# Substitutions in a minibinder against a Helicobacter phosphatase

A loop phenylalanine, its ring nestled against the starting binder's helices, marks this site on D,D-heptose 1,7-bisphosphate phosphatase from Helicobacter. Every structure and binding effect here is computed, and none is measured.

Target sequence: MQKAIFFDRDGVINKDFGYVHKVQDFIFFEDFFACAAAFKTKNYKLIVVTNQSGIERGYYDVEDFLKLSKFMQDSIFKKLKFRLDRIYFCPFLNDEKKRKPAPGMIFQAQSDFNLNLSECLLVGDNISDIKAGQNAGVGELFLINRDFKNIDSNNLNAKVINNLNEIIK

Starting minibinder, 65 residues: MSKEERIREKAKSLATTVAPDSIPISQLKEVLKAMKKIVDKDDKRMQLVISMFEKIIKVLEKEEK

A model of the two together, with the target as the first chain:
Amino acid sequence: MQKAIFFDRDGVINKDFGYVHKVQDFIFFEDFFACAAAFKTKNYKLIVVTNQSGIERGYYDVEDFLKLSKFMQDSIFKKLKFRLDRIYFCPFLNDEKKRKPAPGMIFQAQSDFNLNLSECLLVGDNISDIKAGQNAGVGELFLINRDFKNIDSNNLNAKVINNLNEIIK
Amino acid sequence: MSKEERIREKAKSLATTVAPDSIPISQLKEVLKAMKKIVDKDDKRMQLVISMFEKIIKVLEKEEK
Repeated sequence: MQKAIFFDRDGVINKDFGYVHKVQDFIFFEDFFACAAAFKTKNYKLIVVTNQSGIERGYYDVEDFLKLSKFMQDSIFKKLKFRLDRIYFCPFLNDEKKRKPAPGMIFQAQSDFNLNLSECLLVGDNISDIKAGQNAGVGELFLINRDFKNIDSNNLNAKVINNLNEIIK
Repeated sequence: MSKEERIREKAKSLATTVAPDSIPISQLKEVLKAMKKIVDKDDKRMQLVISMFEKIIKVLEKEEK
């Protein structure tokens, strides 16, 4: 069985301006690159799971999302000489199986990569990300607090971090 | 699950994954054809999936050139 780290996209990989779908609005957090490199060296699959309801809302379409995803992967490749292993997204407003906090995208990755979810990690910036990981049985959950807000995580069984370097250890 | 439910779930899985090297375009076209036979024109969610499949195939065909 293999192991993976699951990344949310917006707020974890890139700055979240809301419905980010244009290349010029995609600004990496620089700590993502060191984190991705570290887990690649440890033979983790690097997987994105992202809610993209802007597609069903009609704010942008799947071609916009695919173009941005290619830009993201090409930028990662220029810096790190590898790409993320897969990107899962949910274009639906209210899909009870796939849209986080539902675990459906994580289960799809589990099937596709033969993952042991108890040995996987998940990083998100929203409680829905943590709940998706909990609902799937992901072993370690990290809530990244980019904005340094006060966070009550007592009921989430997740570690609160401020940057991705904190999970490399 | 019924045959139709399996086709719908497979199509949703394929349409919501960016995996450029995992599935031949001809397989994607076969799934699209099967979907068009079974999906009700009034099913807005699945019509979105069909539309996404068509756009994904178009993008992948451009990348092969």

Each mutant is compared with the parent sequence, the best design up to that point. Substitutions are always in the binder.

## Mutant 1

Q: What do K3->R, A19->P and R45->H do? K3 has no steady partner, A19 rests on target R86, and R45, in helix 3, pairs with target E56 and leans on F92.

A: The mutant is expected to be a weaker binder. It docks differently, with none of the new residues in steady contact. Histidine may be too short and too weakly charged to replace arginine.

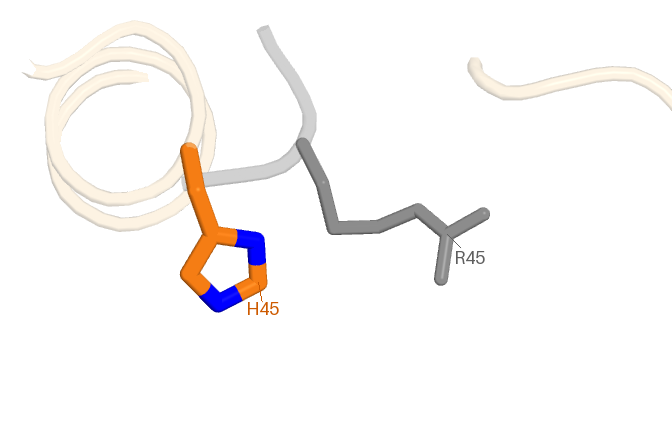
R45->H, with the parent overlaid on the mutant's pose; close-ups show old side chains gray, new ones orange and any target residues blue. These views use one predicted model apiece and draw its polar contacts as dashes; some don't hold up in repeat predictions, and the text doesn't count them.

## Mutant 2

Q: How about S22->N, M52->Q and E63->R? Binder S22 and E63 graze target R86 and K70, respectively, while M52 lies against target V62, F89 and P91.

A: A much weaker binder is expected, and no reliable pose emerges. A polar amide probably suits methionine's hydrophobic patch poorly, though that substitution is not tested alone.

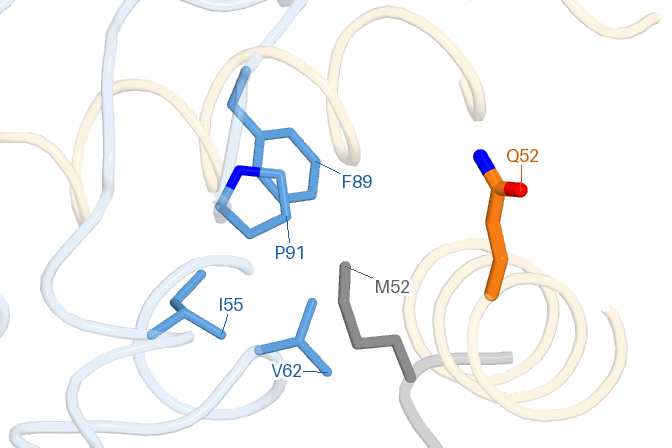
M52->Q on the parent's pose, with target I55, V62, F89 and P91.

## Mutant 3

Q: What follows from A15->Y, T16->I and K55->Y? A15 brushes target F89, T16 shares a backbone hydrogen bond with it and touches P91, and K55 forms a salt bridge with target D61.

A: This is expected to be a much weaker binder. Its placement is uncertain; crowding by tyrosine at 15 or the lost charge at 55 could be responsible.

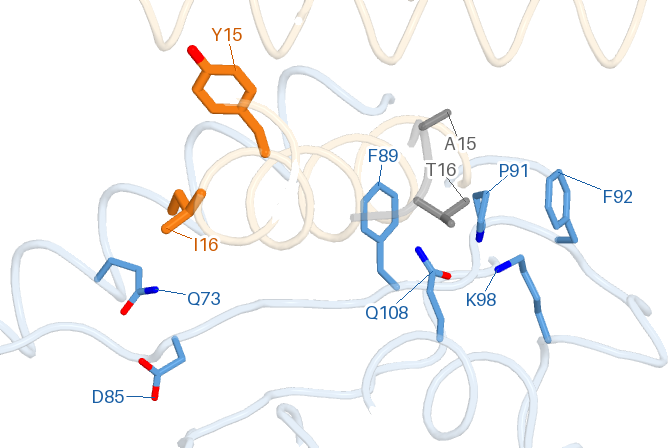
T16->I and A15->Y on the parent's pose, with target residues including F89, P91 and F92.

## Mutant 4

Q: What happens with L48->M and I56->F in helix 3? L48 contacts target E56 and F92, and I56 contacts target V62 and L66.

A: The pair is expected to make a weaker binder, with no dependable pose. Both positions stay hydrophobic, so side-chain shape may matter too.

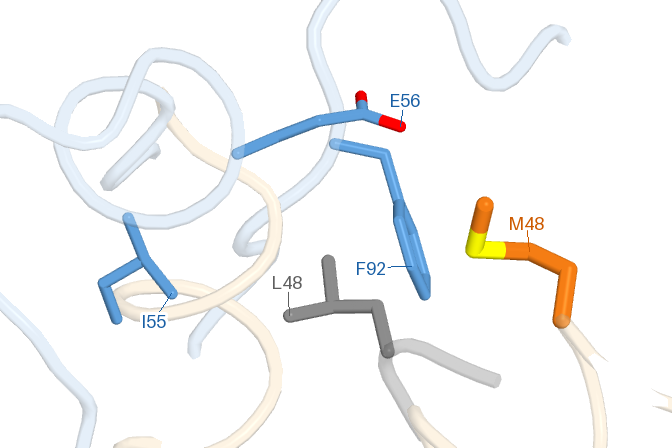
L48->M on the parent's pose, with target I55, E56 and F92.

## Mutant 5

Q: What about E9->K and E63->Q? These binder glutamates only skim target K97 and K70, respectively.

A: The expectation is a weaker binder, which cannot be placed with confidence. Removing acids near target lysines may cost some electrostatic attraction.

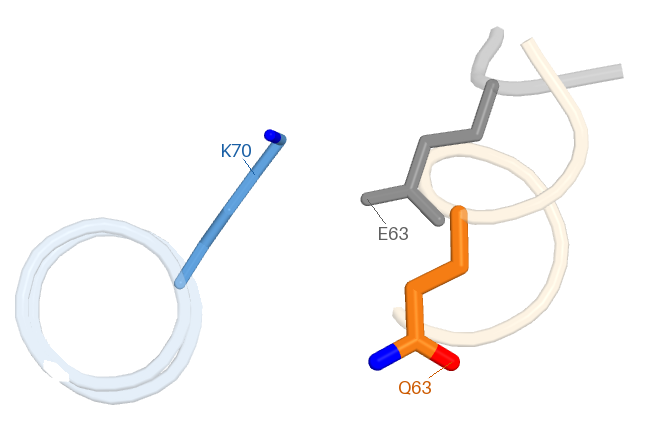
E63->Q on the parent's pose, with target K70.

## Mutant 6

Q: How do S13->Y, A19->P and R45->H fare? The S13 backbone hydrogen-bonds to target Q108, A19 touches target R86, and R45 meets target E56 and F92.

A: They are expected to give a weaker binder. The pose changes, leaving all three without steady partners. A19->P and R45->H also appear in mutant 1, making them the likelier causes.

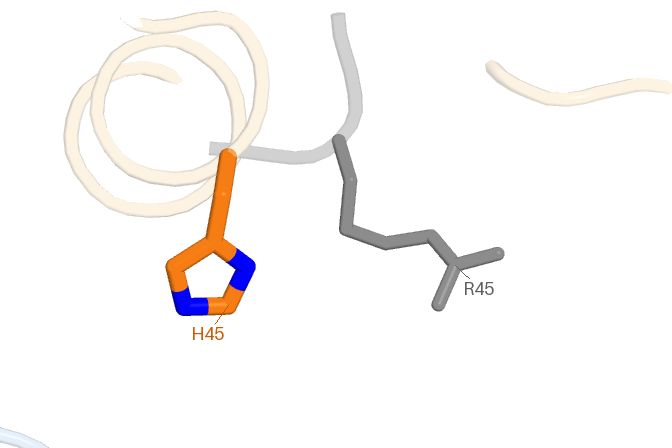
R45->H, with the parent overlaid on the mutant's pose.

## Mutant 7

Q: What comes of T16->I, T17->I and E63->Q? T16 bonds to the backbone of target F89, T17 lies on target R86 and Y88 and hydrogen-bonds to Q108, and binder E63 grazes target K70.

A: The mutant is expected to be about as strong a binder, and is not adopted. I16 keeps the backbone bond and touches target F89 and K98, I17 meets target Y88 and Q108, and Q63 has no steady partner. The new packing may offset losses, including the hydrogen bonds to target Q108.

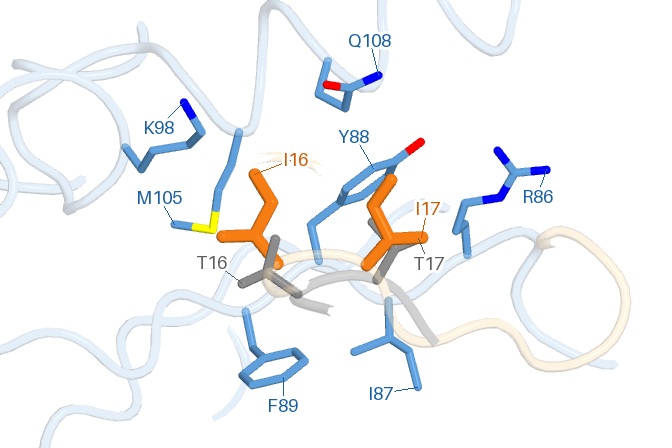
T16->I and T17->I, with target residues including Y88, F89, K98 and Q108.

## Mutant 8

Q: What do S13->Y, D21->E and K62->R do? S13, in helix 1, bonds through its backbone to target Q108, while D21 and K62 lack steady partners.

A: This is expected to be a stronger binder, and it becomes the parent sequence. Y13 hydrogen-bonds to target R86 and D112 and lies against Q108. E21 forms a salt bridge with target R86, and R62 with target E63, despite the like charge of target K67 nearby. Longer side chains plausibly reach partners the old ones miss, though none earns the credit alone. Meanwhile, T17 loses its bond to target Q108, and V18 its contact with target F65 and L66.

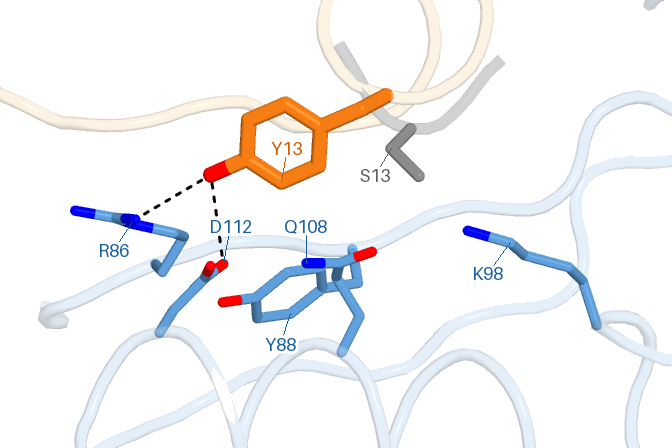
S13->Y, with target R86, Y88, K98, Q108 and D112.

## Mutant 9

Q: How about A19->P, R45->H and M46->Q? A19 touches target R86, and M46 has no steady contact. R45 now leans on target F92, bonds to the N94 backbone and pairs with D95.

A: A much weaker binder is expected, without a trustworthy pose. Histidine probably cannot reproduce arginine's hold on this target loop, and proline may distort the binder's own loop.

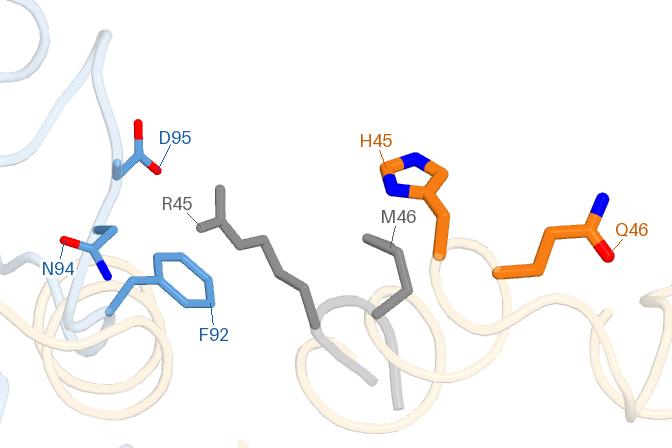
R45->H and M46->Q on the parent's pose, with target F92, N94 and D95.

## Mutant 10

Q: What happens with R45->V, M52->E and I56->E? R45 engages target F92, N94 and D95, while M52 and I56 together cover target V62, L66, F89 and P91.

A: The result is expected to be a much weaker binder, and its pose is unresolved. Burying acids against hydrophobic residues is likely costly, and valine cannot form arginine's salt bridge.

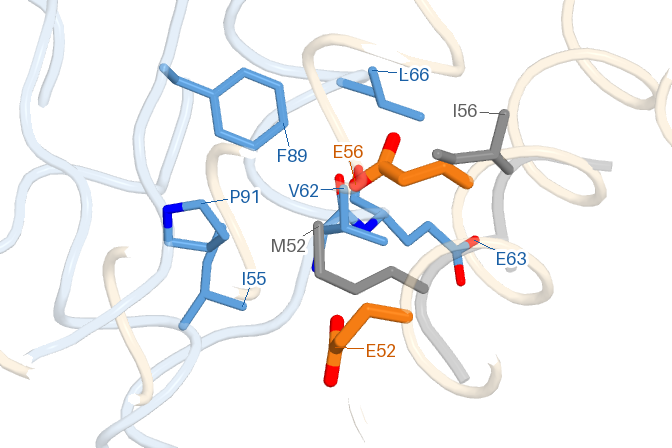
M52->E and I56->E on the parent's pose, with target residues including V62, L66, F89 and P91.

## Mutant 11

Q: What about V18->E, R45->N and I56->M? Loop residue V18 shares a backbone hydrogen bond with target I87 and nestles against I87 and F89. R45 holds the target's F92 loop, and I56 touches target V62 and L66.

A: This is expected to be a much weaker binder, with no reliable placement. Charge in valine's hydrophobic niche may combine with the loss of arginine's reach.

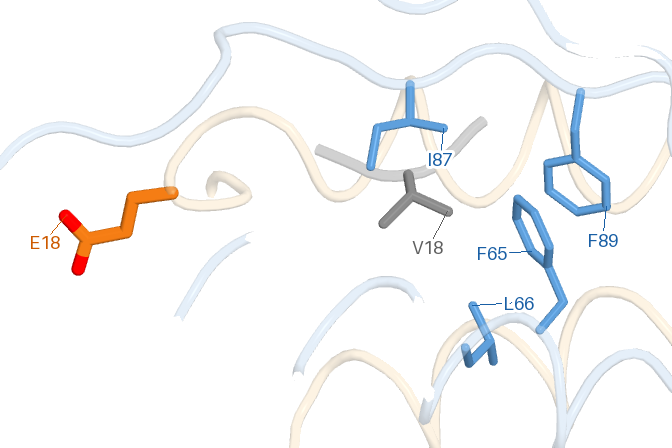
V18->E on the parent's pose, with target F65, L66, I87 and F89.

## Mutant 12

Q: How do Y13->I and R45->H fare? Y13 hydrogen-bonds to target R86 and D112, and R45 contacts target F92, N94 and D95.

A: Together they are expected to make a much weaker binder, of uncertain pose. Isoleucine lacks tyrosine's hydroxyl and histidine is mostly neutral, so polar links probably suffer at both positions.

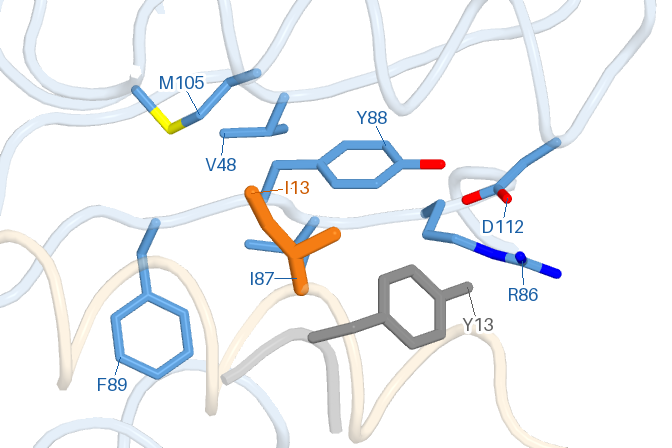
Y13->I on the parent's pose, with target residues including R86, Y88 and D112.

## Mutant 13

Q: What follows from A15->R and M52->W? A15 lightly touches target F89, and M52 sits among target V62, F89 and P91.

A: The expectation is a much weaker binder. It adopts another pose, where neither new residue makes steady contact. Either larger side chain may be too bulky near target F89.

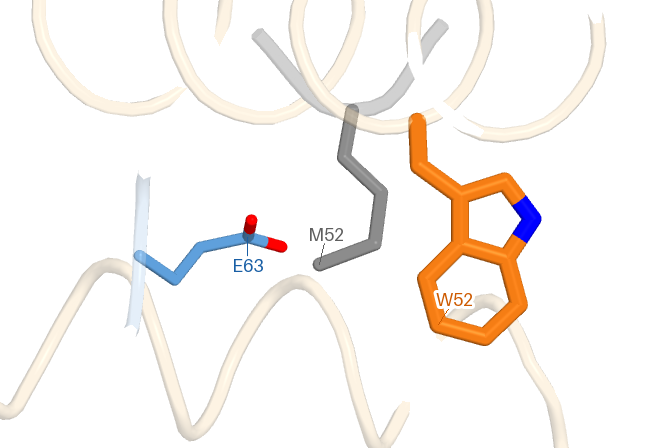
M52->W, with target E63 and the parent overlaid on the mutant's pose.

## Mutant 14

Q: What do R8->Y, V18->I and Q27->E do? Only V18 has steady partners, target I87 and F89.

A: The mutant is expected to be a weaker binder. I18 keeps valine's contacts and adds target F65 and L66, Y8 and E27 stay unengaged, and R45 trades target D95 for E56. These contacts do not readily explain the decline.

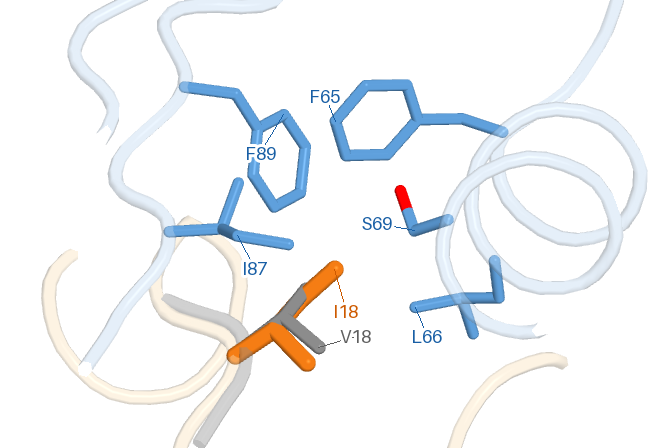
V18->I, with target F65, L66, S69, I87 and F89.

## Mutant 15

Q: What comes of T17->M and M52->W? T17 rests on target R86 and Y88, and M52 on target V62, F89 and P91.

A: A much weaker binder is expected. In its altered pose, M17 meets target K70 and W52 just brushes target E63. As in mutant 13, tryptophan may not fit methionine's space.

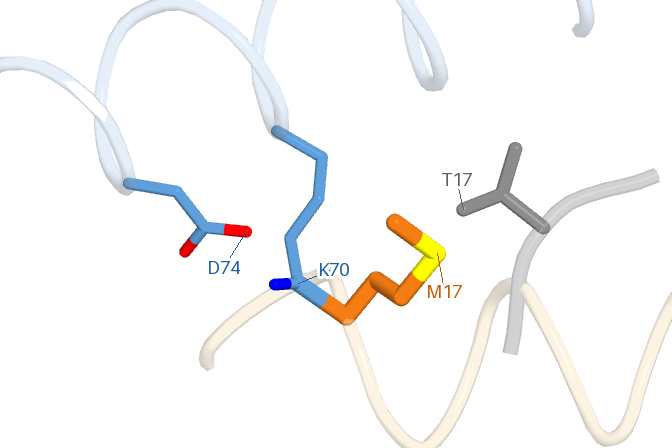
T17->M, with target K70 and D74 and the parent overlaid on the mutant's pose.

## Mutant 16

Q: How about V18->S, R62->K and E63->L? V18 lies against target I87 and F89, R62 pairs with target E63, and the binder's own E63 grazes target K70.

A: This is expected to be a weaker binder. It sits differently, with S18 on target K70 and neither K62 nor L63 in steady contact. Small, polar serine may fill valine's niche poorly.

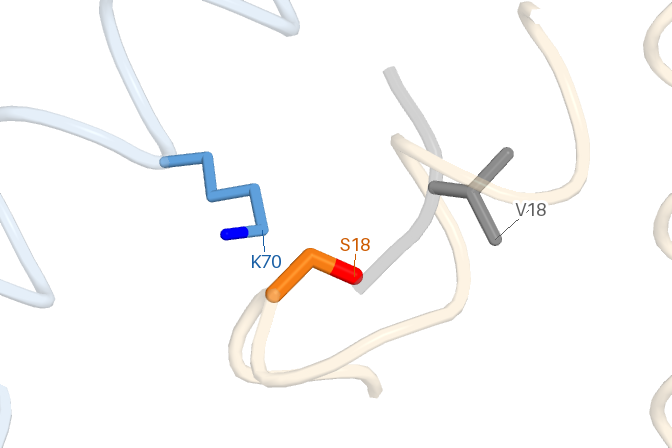
V18->S, with target K70 and the parent overlaid on the mutant's pose.

## Mutant 17

Q: What happens with K12->L in helix 1 and L60->Y in helix 3? Neither old residue steadily touches the target in the parent sequence.

A: The mutant is expected to be a much stronger binder, and it becomes the parent sequence. L12 settles against target F92, Y60 skims target L66, and V18 regains contact with L66. Leucine on an aromatic ring is a plausible source of the gain, but the two substitutions are not separated.

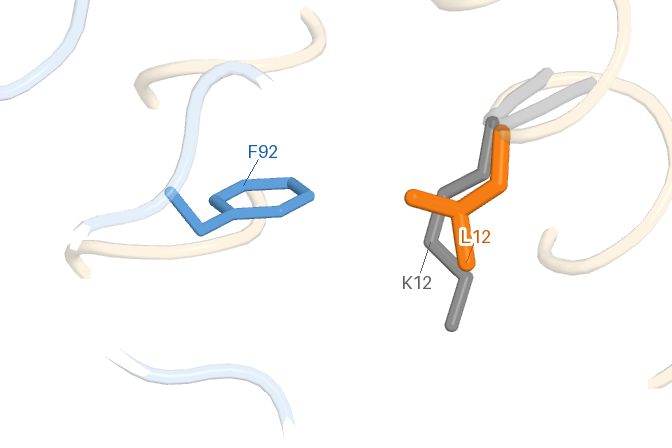
K12->L, with target F92.

## Mutant 18

Q: What about K55->R and I56->W? K55 pairs with target D61 and touches V62, and I56 lies on target V62 and L66.

A: They are expected to give a much weaker binder. R55 keeps the salt bridge, but W56 touches only target L66, while V59 loses target L66 and T16 shifts from target P91 to K98. The bulky ring probably disturbs neighbouring packing.

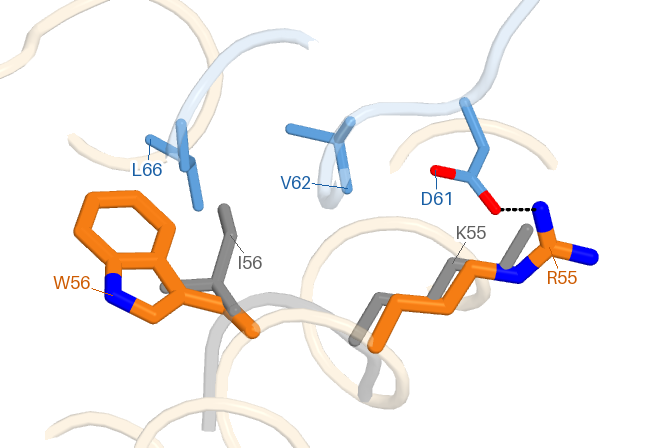
K55->R and I56->W, with target D61, V62 and L66.

## What this target wants from a binder

The best design is mutant 17, carrying K12->L, S13->Y, D21->E, L60->Y and K62->R. It is expected to be a much stronger binder than the start, and its interface is predicted with confidence.

Final sequence: MSKEERIREKALYLATTVAPESIPISQLKEVLKAMKKIVDKDDKRMQLVISMFEKIIKVYEREEK

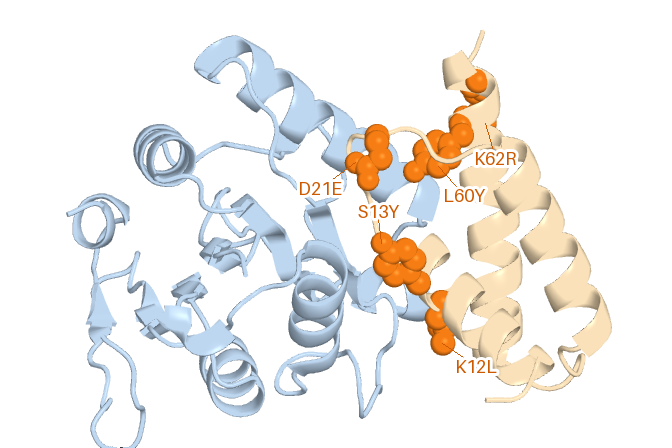
The final complex, with the target pale blue, the binder pale orange and side chains that differ from the start as orange spheres.

The predictions favor a hydrophobic centre of moderately sized side chains. Binder L12, L48 and V49 surround target F92, while binder V18, M52, I56 and V59 cover the patch around target V62, L66 and F89. Binder T16 and V18 add backbone hydrogen bonds to target F89 and I87.

At the rim, they favor long polar side chains: Y13 for target R86 and D112, E21 for target R86, and positive charges at 45, 55 and 62 for target D95, D61 and E63.

They disfavor polar residues at binder positions 18, 52 and 56, large aromatic rings at 52 and 56, proline at 19, and replacing R45. Because every mutant combines substitutions, each of these preferences remains an inference.